User: The target is a diguanylate cyclase from an unclassified Sulfuricurvum.

Target sequence: MRHVVVFTDITKLNQLATQDVLTQVANRFKFDQVLEHSIALSQRYGRPLSIMIIDVDHFKAVNDTYGHLIGDEVLKKLAKILSDGIRKSDVIARWGGEEFVVLLPDSELTSAVKLAETLRAKVAESDFTPAKNMTCSIGVVRWNDGDTPDQLLKRVDEKLYTAKESGRNRVIS

Starting minibinder: SSSSSSSRRRRRLRKWARQRELSRELKAARDALLASRGGEGRREAIEAFLRALRKYNESLRDDDDD

In silico complex, binder last:
Amino acid sequence: MRHVVVFTDITKLNQLATQDVLTQVANRFKFDQVLEHSIALSQRYGRPLSIMIIDVDHFKAVNDTYGHLIGDEVLKKLAKILSDGIRKSDVIARWGGEEFVVLLPDSELTSAVKLAETLRAKVAESDFTPAKNMTCSIGVVRWNDGDTPDQLLKRVDEKLYTAKESGRNRVIS
Amino acid sequence: SSSSSSSRRRRRLRKWARQRELSRELKAARDALLASRGGEGRREAIEAFLRALRKYNESLRDDDDD
Repeated sequence: MRHVVVFTDITKLNQLATQDVLTQVANRFKFDQVLEHSIALSQRYGRPLSIMIIDVDHFKAVNDTYGHLIGDEVLKKLAKILSDGIRKSDVIARWGGEEFVVLLPDSELTSAVKLAETLRAKVAESDFTPAKNMTCSIGVVRWNDGDTPDQLLKRVDEKLYTAKESGRNRVIS
Repeated sequence: SSSSSSSRRRRRLRKWARQRELSRELKAARDALLASRGGEGRREAIEAFLRALRKYNESLRDDDDD
């Protein structure tokens, strides 16, 4: 009894530490661990690795117009669309309030961009009623030999920024 | 204007820095909990972990990014 309870508590607490409570995708804590591990494997074995960062366009306006409960439903539906569109080996996480990141092991930049365009299109054609049509902006980068996690994340953020600055609802790589 | 765009990017980078700090605090609290193994300090370790987790999750509701 005592042994089983201790084991169960640790398992539940670890699950709480690694999953976003709203969307049930990984949280940033879990993503940081997986990213560090995946970079180490790519450095050791010369495997390609890509990441993308996805941001909901005009999300503040949704919260301002419909309230946070509707905004939360938008994020949950977005997370499901993204999760259903990636491979089992890919990892999706909630990075910020309206931002998601996807880790793409064994993926060259061109494959990652193709997936990002597919995800962008699926979001754009989905119904988020009462918020109706929503879009997202996506930055995509490939890990380059020698990139640290911070350098990779900074580069993908620059691509996301360019996507937003150039008109939103697009992929920049 | 470019000043407004630069201001938004600076706020975004500050938001990421705060979330990284909260992520480090959450990791430290989780590691302390795993180390407690049911000793005297386990309740305090659980409470500290749950506080860190709540702070981290609340940071995700930031909706000032345009």

Model: All structures and outcomes here are computed predictions, with no binding measurements behind them.

User: Evaluate R to Q at position 9, R to G at 12, R to Y at 20 and Y to F at 56: better binder, worse, or equivalent?

Model: A worse binder, as predicted, with no reliable placement. The three arginines form salt bridges to target D55, E99, D150 and D157, and binder Y56 hydrogen-bonds to target R28's backbone. The replacements lack those charges and that hydroxyl, which probably matters.

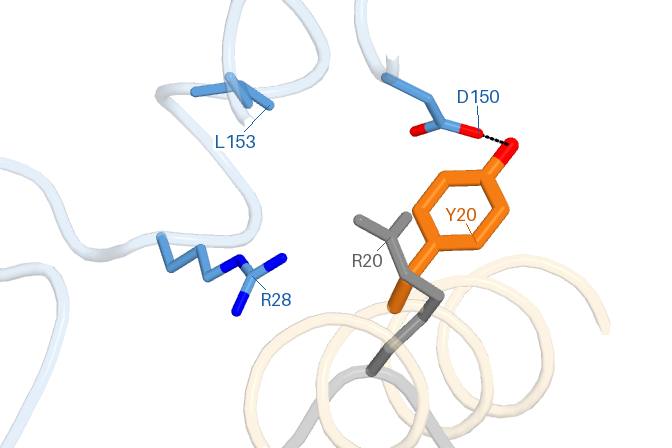
R to Y at position 20 near target R28, D150 and L153, with the old side chain gray, the new orange and target residues blue. Only one of the repeated predictions is pictured each time, with dashes for its possible hydrogen bonds; the description keeps to bonds found in a majority of the models.

User: With R to E at position 10 and R to L at 30, is the complex more or less stable?

Model: More stable in the prediction, so this mutant becomes the parent sequence. Position 10 has no lasting contact either way. Binder L30 gives up arginine's hydrogen bond to target N14 but still lies against target F29, a natural partner for leucine. The binder also shifts, bringing its L13 onto target K154 and its W16 onto target L153.

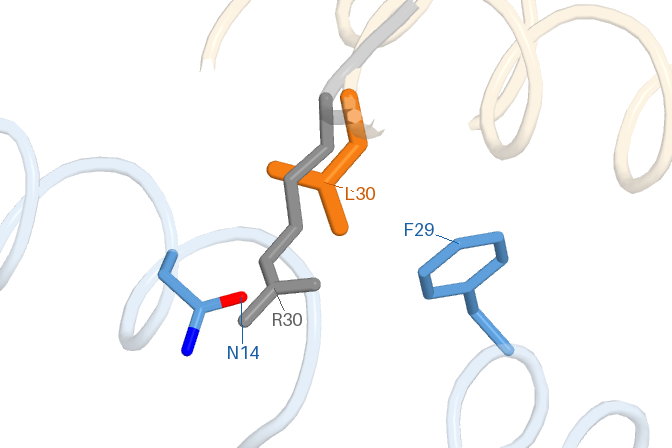
R to L at position 30 with target N14 and F29, the old binder overlaid on the new pose.

User: Are S to M at position 23 and I to G at 46 tolerated?

Model: No, predicted affinity falls. Methionine reaches target N27 and F29 where serine only grazes the surface, but glycine loses isoleucine's packing against target T8 and L13. The binder moves, giving up its new contacts with target K154 and L153.

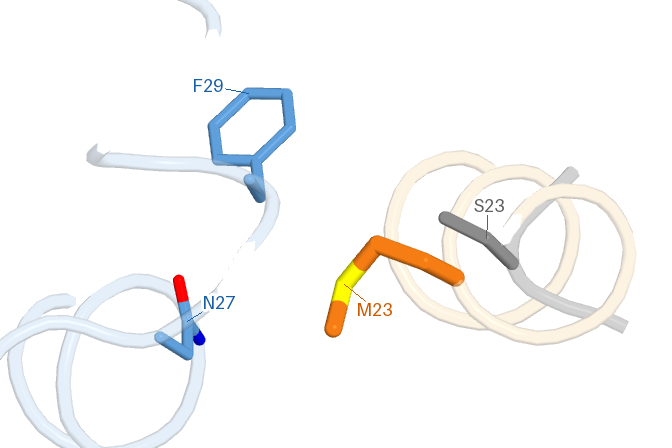
S to M at position 23 with target N27 and F29, the old binder overlaid on the new pose.

User: Suppose we introduce R to E at position 9 and R to H at 20. What happens?

Model: Predicted binding drops sharply, and placement becomes uncertain. Binder R9 pairs with target D157, and binder R20 with target D32 and D150. These acids would likely repel glutamate and gain little from a mostly neutral histidine.

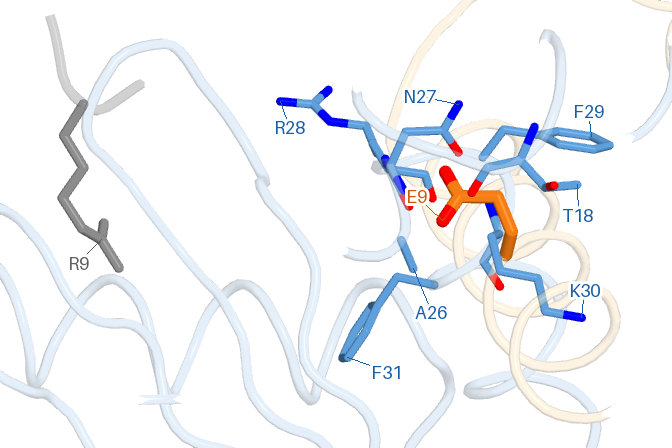
R to E at position 9, overlaid on the parent's pose, with target T18 and A26 through F31.

User: Do Q to E at position 19 and R to E at 61 leave binding unchanged?

Model: No, predicted binding rises, and both carry forward. Position 19 turns a hydrogen bond with target R28 into a salt bridge, a plausible source of the gain. Position 61 has no persistent contact before or after.

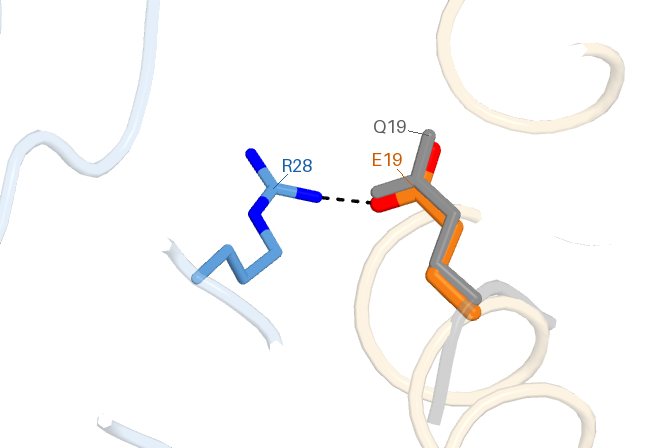
Q to E at position 19 beside target R28.

User: How do you rate R to Q at position 42, I to F at 46, L to F at 53 and Y to R at 56?

Model: A worse binder, by prediction. Position 42 lets go of target I10, 46 stays on target L13, and 53 moves from target L16 to A17. Binder R56 loses tyrosine's hydrogen bond to target F29's backbone and sits near the positive target R28, probably unfavorably.

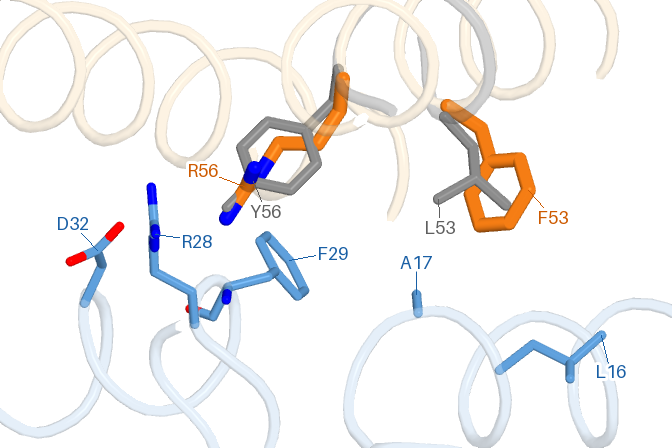
Y to R at position 56 and L to F at 53, with target L16, A17, R28, F29 and D32.

User: Would R to K at position 20 and L to V at 50 make the complex more or less stable?

Model: Much less stable, as modelled. Lysine keeps the salt bridge to target D150 but loses target D32 and P149, suggesting that arginine's broad tip matters beyond its charge. Valine loses a faint touch on target V5 and L13, and binder R24's bridge to target E36 also goes.

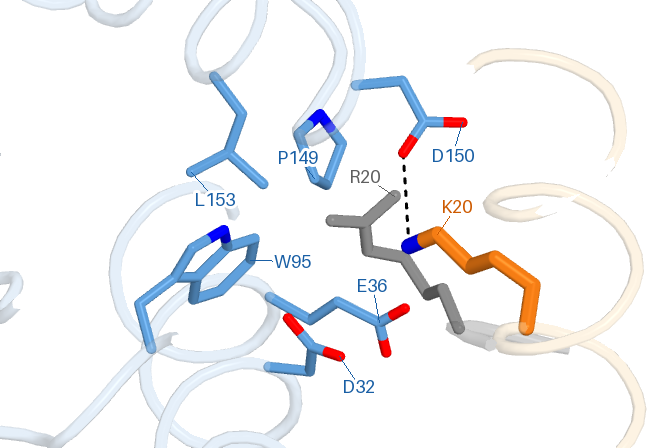
R to K at position 20 among target D32, E36, W95, P149, D150 and L153.

User: Does the binder tolerate L to M at position 13, A to K at 17, E to L at 19 and L to M at 53?

Model: Yes, predicted affinity even improves, giving a new parent sequence. Binder M13 adds target D157 to its K154 contact, binder K17 rests on target D150, which alanine barely reaches, and binder M53 covers target A17 as well as L16. Binder L19 trades the salt bridge with target R28 for packing. Longer side chains may fill the interface better, though no mutation is isolated.

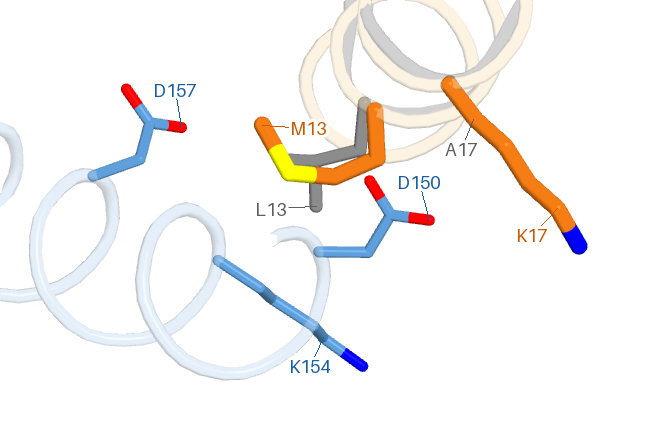
L to M at position 13 and A to K at 17, with target D150, K154 and D157.

User: What happens with R to M at position 9 and F to V at 49?

Model: Predicted binding decreases. Position 9 leaves target Y161 for K154 and D157, while binder M13 and K17 lose their contacts with target D157 and D150. The smaller valine keeps target L13 but no longer reaches A17.

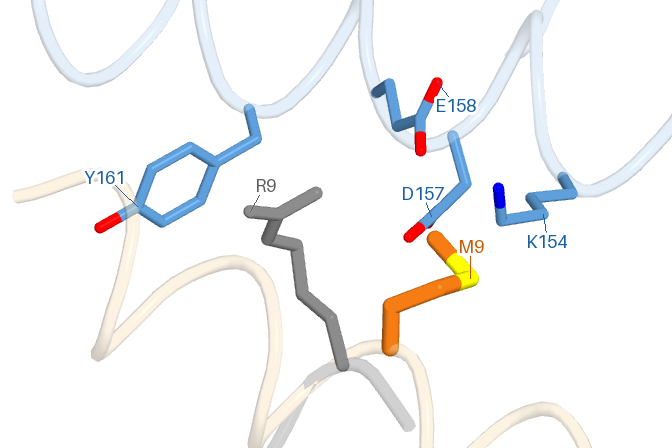
R to M at position 9 with target K154, D157, E158 and Y161.

User: Is binding unchanged by L to A at position 19, R to Y at 20, K to R at 27 and R to N at 42?

Model: No, predicted binding falls steeply. Binder Y20 hydrogen-bonds to target E36 but forfeits both of arginine's salt bridges, which binder R27's new bridge to target E36 apparently cannot offset. The shortened residues 19 and 42 only brush target R28 and I10.

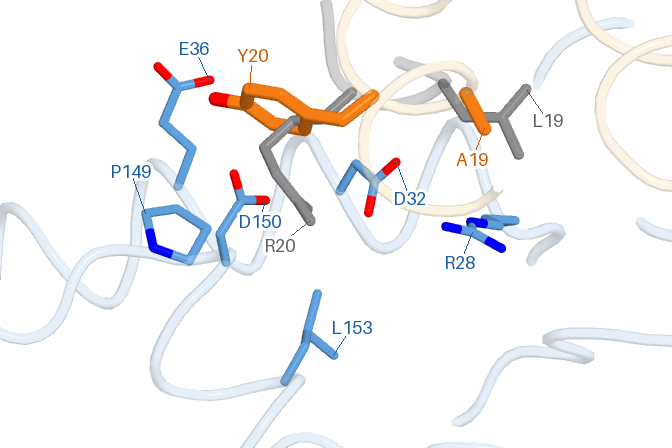
R to Y at position 20 and L to A at 19, with target R28, D32, E36, P149, D150 and L153.

User: Evaluate S to P at position 5 and W to I at 16.

Model: A far worse binder in the prediction. Proline replaces a hydrogen bond to target Y161 with packing. Tryptophan spans target W95, L153 and D157, whereas isoleucine reaches only W95, probably leaving the site underfilled.

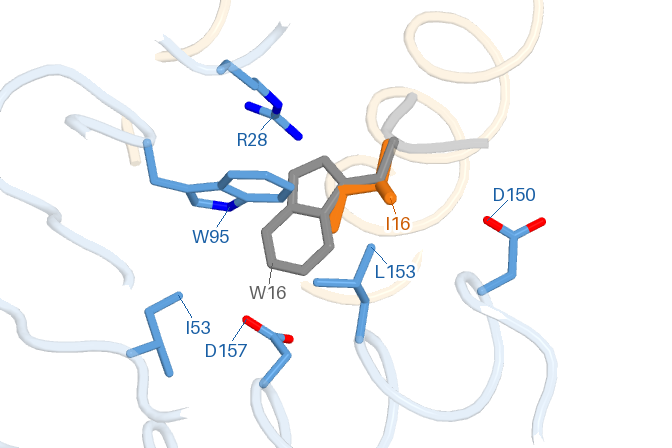
W to I at position 16 with target R28, I53, W95, D150, L153 and D157.

User: If W to I at position 16 comes with F to V at 49 instead, how stable is the complex?

Model: Predicted stability is far below the parent's. Isoleucine holds target W95 and L153 but misses D157, and valine loses both target L13 and A17. Both patches seem to need larger side chains.

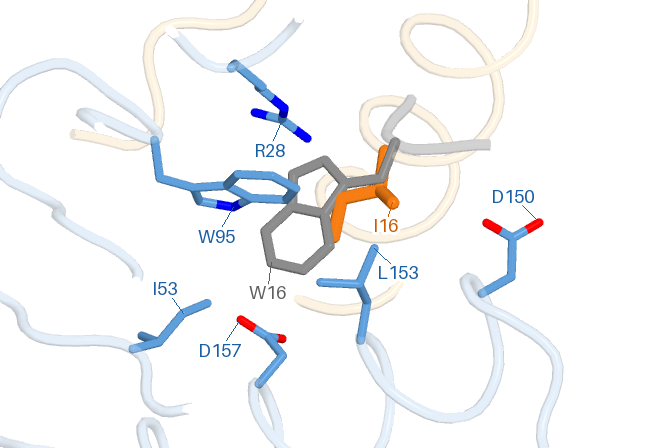
W to I at position 16 among target R28, I53, W95, D150, L153 and D157.

User: Are S to I at position 23 and M to L at 53 tolerated?

Model: No, much predicted affinity is lost, and no dependable pose emerges. In the parent, serine sits against target F29 and methionine against target L16 and A17. Earlier parents accommodate leucine at 53, so crowding by the bulkier residue 23 is a tentative explanation.

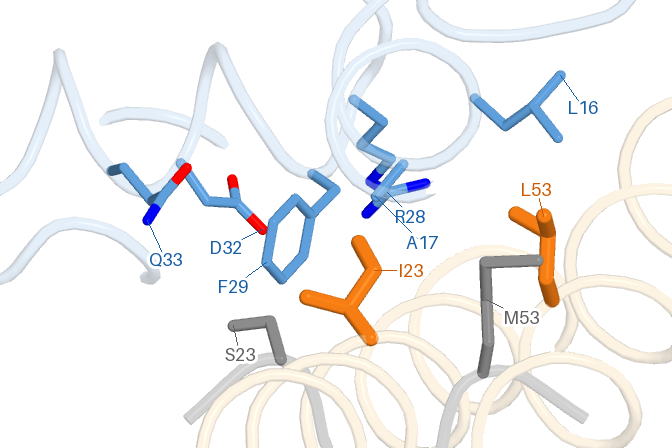
S to I at position 23 and M to L at 53, with target L16, A17, R28, F29, D32 and Q33.

User: Suppose we introduce W to H at position 16, R to K at 24, L to V at 26 and F to M at 49?

Model: Predicted binding decreases greatly, and the binder shifts. Histidine hydrogen-bonds to target R28 and E99 but loses target L153 and D157, so polar contacts seem a poor substitute for tryptophan's bulk. Position 24 loses target E36 and 26 loses target F29, while methionine preserves phenylalanine's contacts.

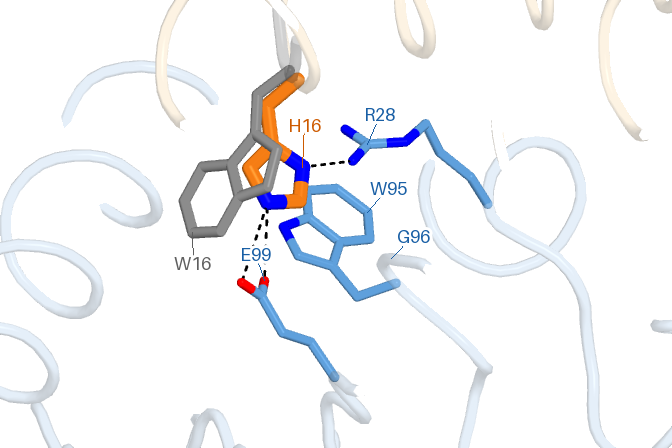
W to H at position 16 with target R28, W95, G96 and E99, the old binder overlaid on the new pose.

User: Do R to N at position 12 and L to S at 30 leave binding unchanged?

Model: No, predicted binding goes far down, with no trustworthy placement. Short, neutral asparagine cannot reproduce arginine's salt bridges to target E99 and D157, and serine is probably too small to cover target N14 and F29 as leucine does.

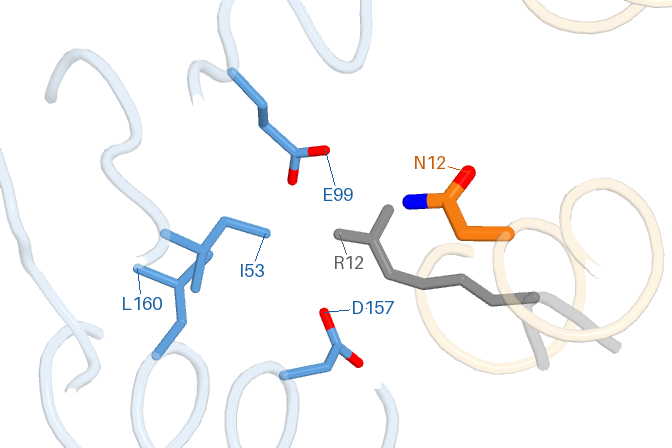
R to N at position 12 with target I53, E99, D157 and L160.

User: Better, worse or equivalent: R to Q at position 20, L to F at 30, L to K at 34 and Y to R at 56?

Model: Far worse, as computed, and too uncertain in pose to show new contacts. Losing binder R20's salt bridges and binder Y56's backbone hydrogen bond is a plausible cause. The effects at 30, beside target F29, and 34, near target N14, cannot be separated out.

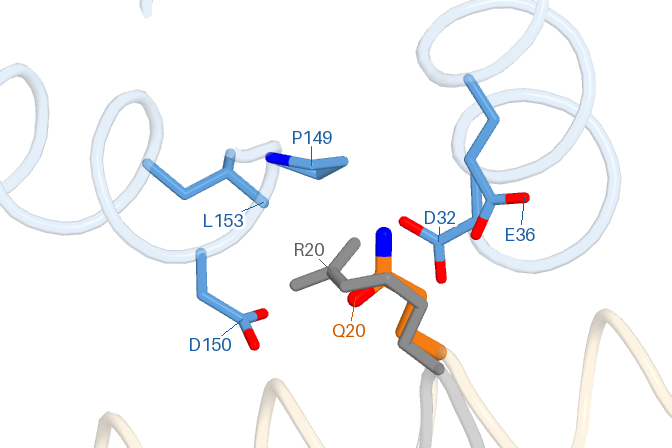
R to Q at position 20, overlaid on the parent's pose, with target D32, E36, P149, D150 and L153.

User: Would L to Y at position 33 and R to Y at 42 stabilize or destabilize the complex?

Model: The predicted complex is much less stable. Both original residues lie against target I10, and neither tyrosine does, although binder Y33 keeps target L13. The pose changes, perhaps because the rings fit poorly here.

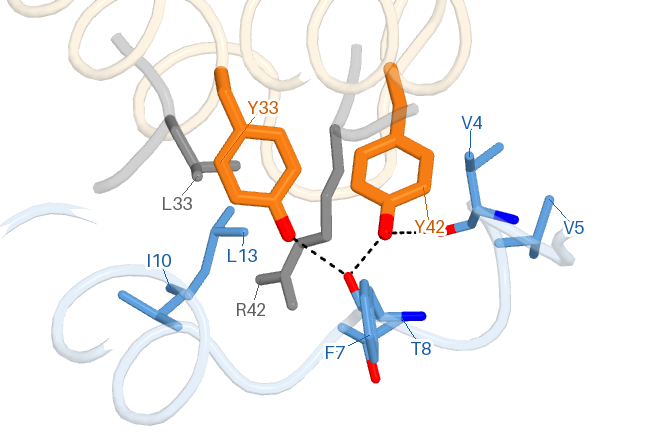
L to Y at position 33 and R to Y at 42, with target V4, V5, F7, T8, I10 and L13.

User: Are R to H at position 24 and L to K at 34 tolerated?

Model: Yes, predicted affinity improves, and both are kept. Histidine exchanges the salt bridge to target E36 for a hydrogen bond and packing. Lysine packs against and hydrogen-bonds to target N14, a polar residue that leucine hardly touches. Either mutation could drive the gain.

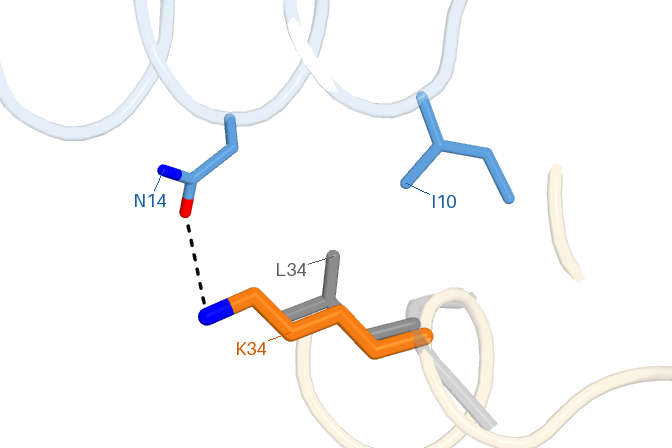
L to K at position 34 with target I10 and N14.

User: Which design is best overall, and what does this target want?

Model: That last mutant, predicted to bind far better than the start, with a confidently modelled interface: SSSSSSSRRERRMRKWKRLRELSHELKAALDALKASRGGEGRREAIEAFLRAMRKYNESLEDDDDD

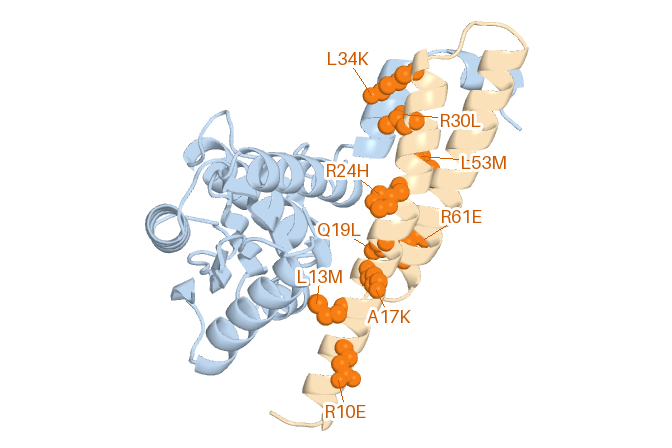
The final complex, with the target pale blue, the binder pale orange and side chains differing from the start as orange spheres.

The predictions favor arginines at binder positions 9, 12 and 20, facing target D157, E99, D32 and D150, with binder W16 covering target W95 and L153. Binder M13, K17 and L19 add packing alongside.

They also favor hydrophobic binder residues L26 and L30 against target F29, and L33, F49 and M53 along target I10, L13, L16 and A17. Binder Y56, H24 and K34 supply hydrogen bonds to target F29's backbone, E36 and N14.

Because the mutations come in groups, individual effects remain inferences. Still, the predictions argue against replacing those three arginines, even with lysine at 20, shrinking binder W16 or F49, enlarging binder S23, or placing a positive charge at 56.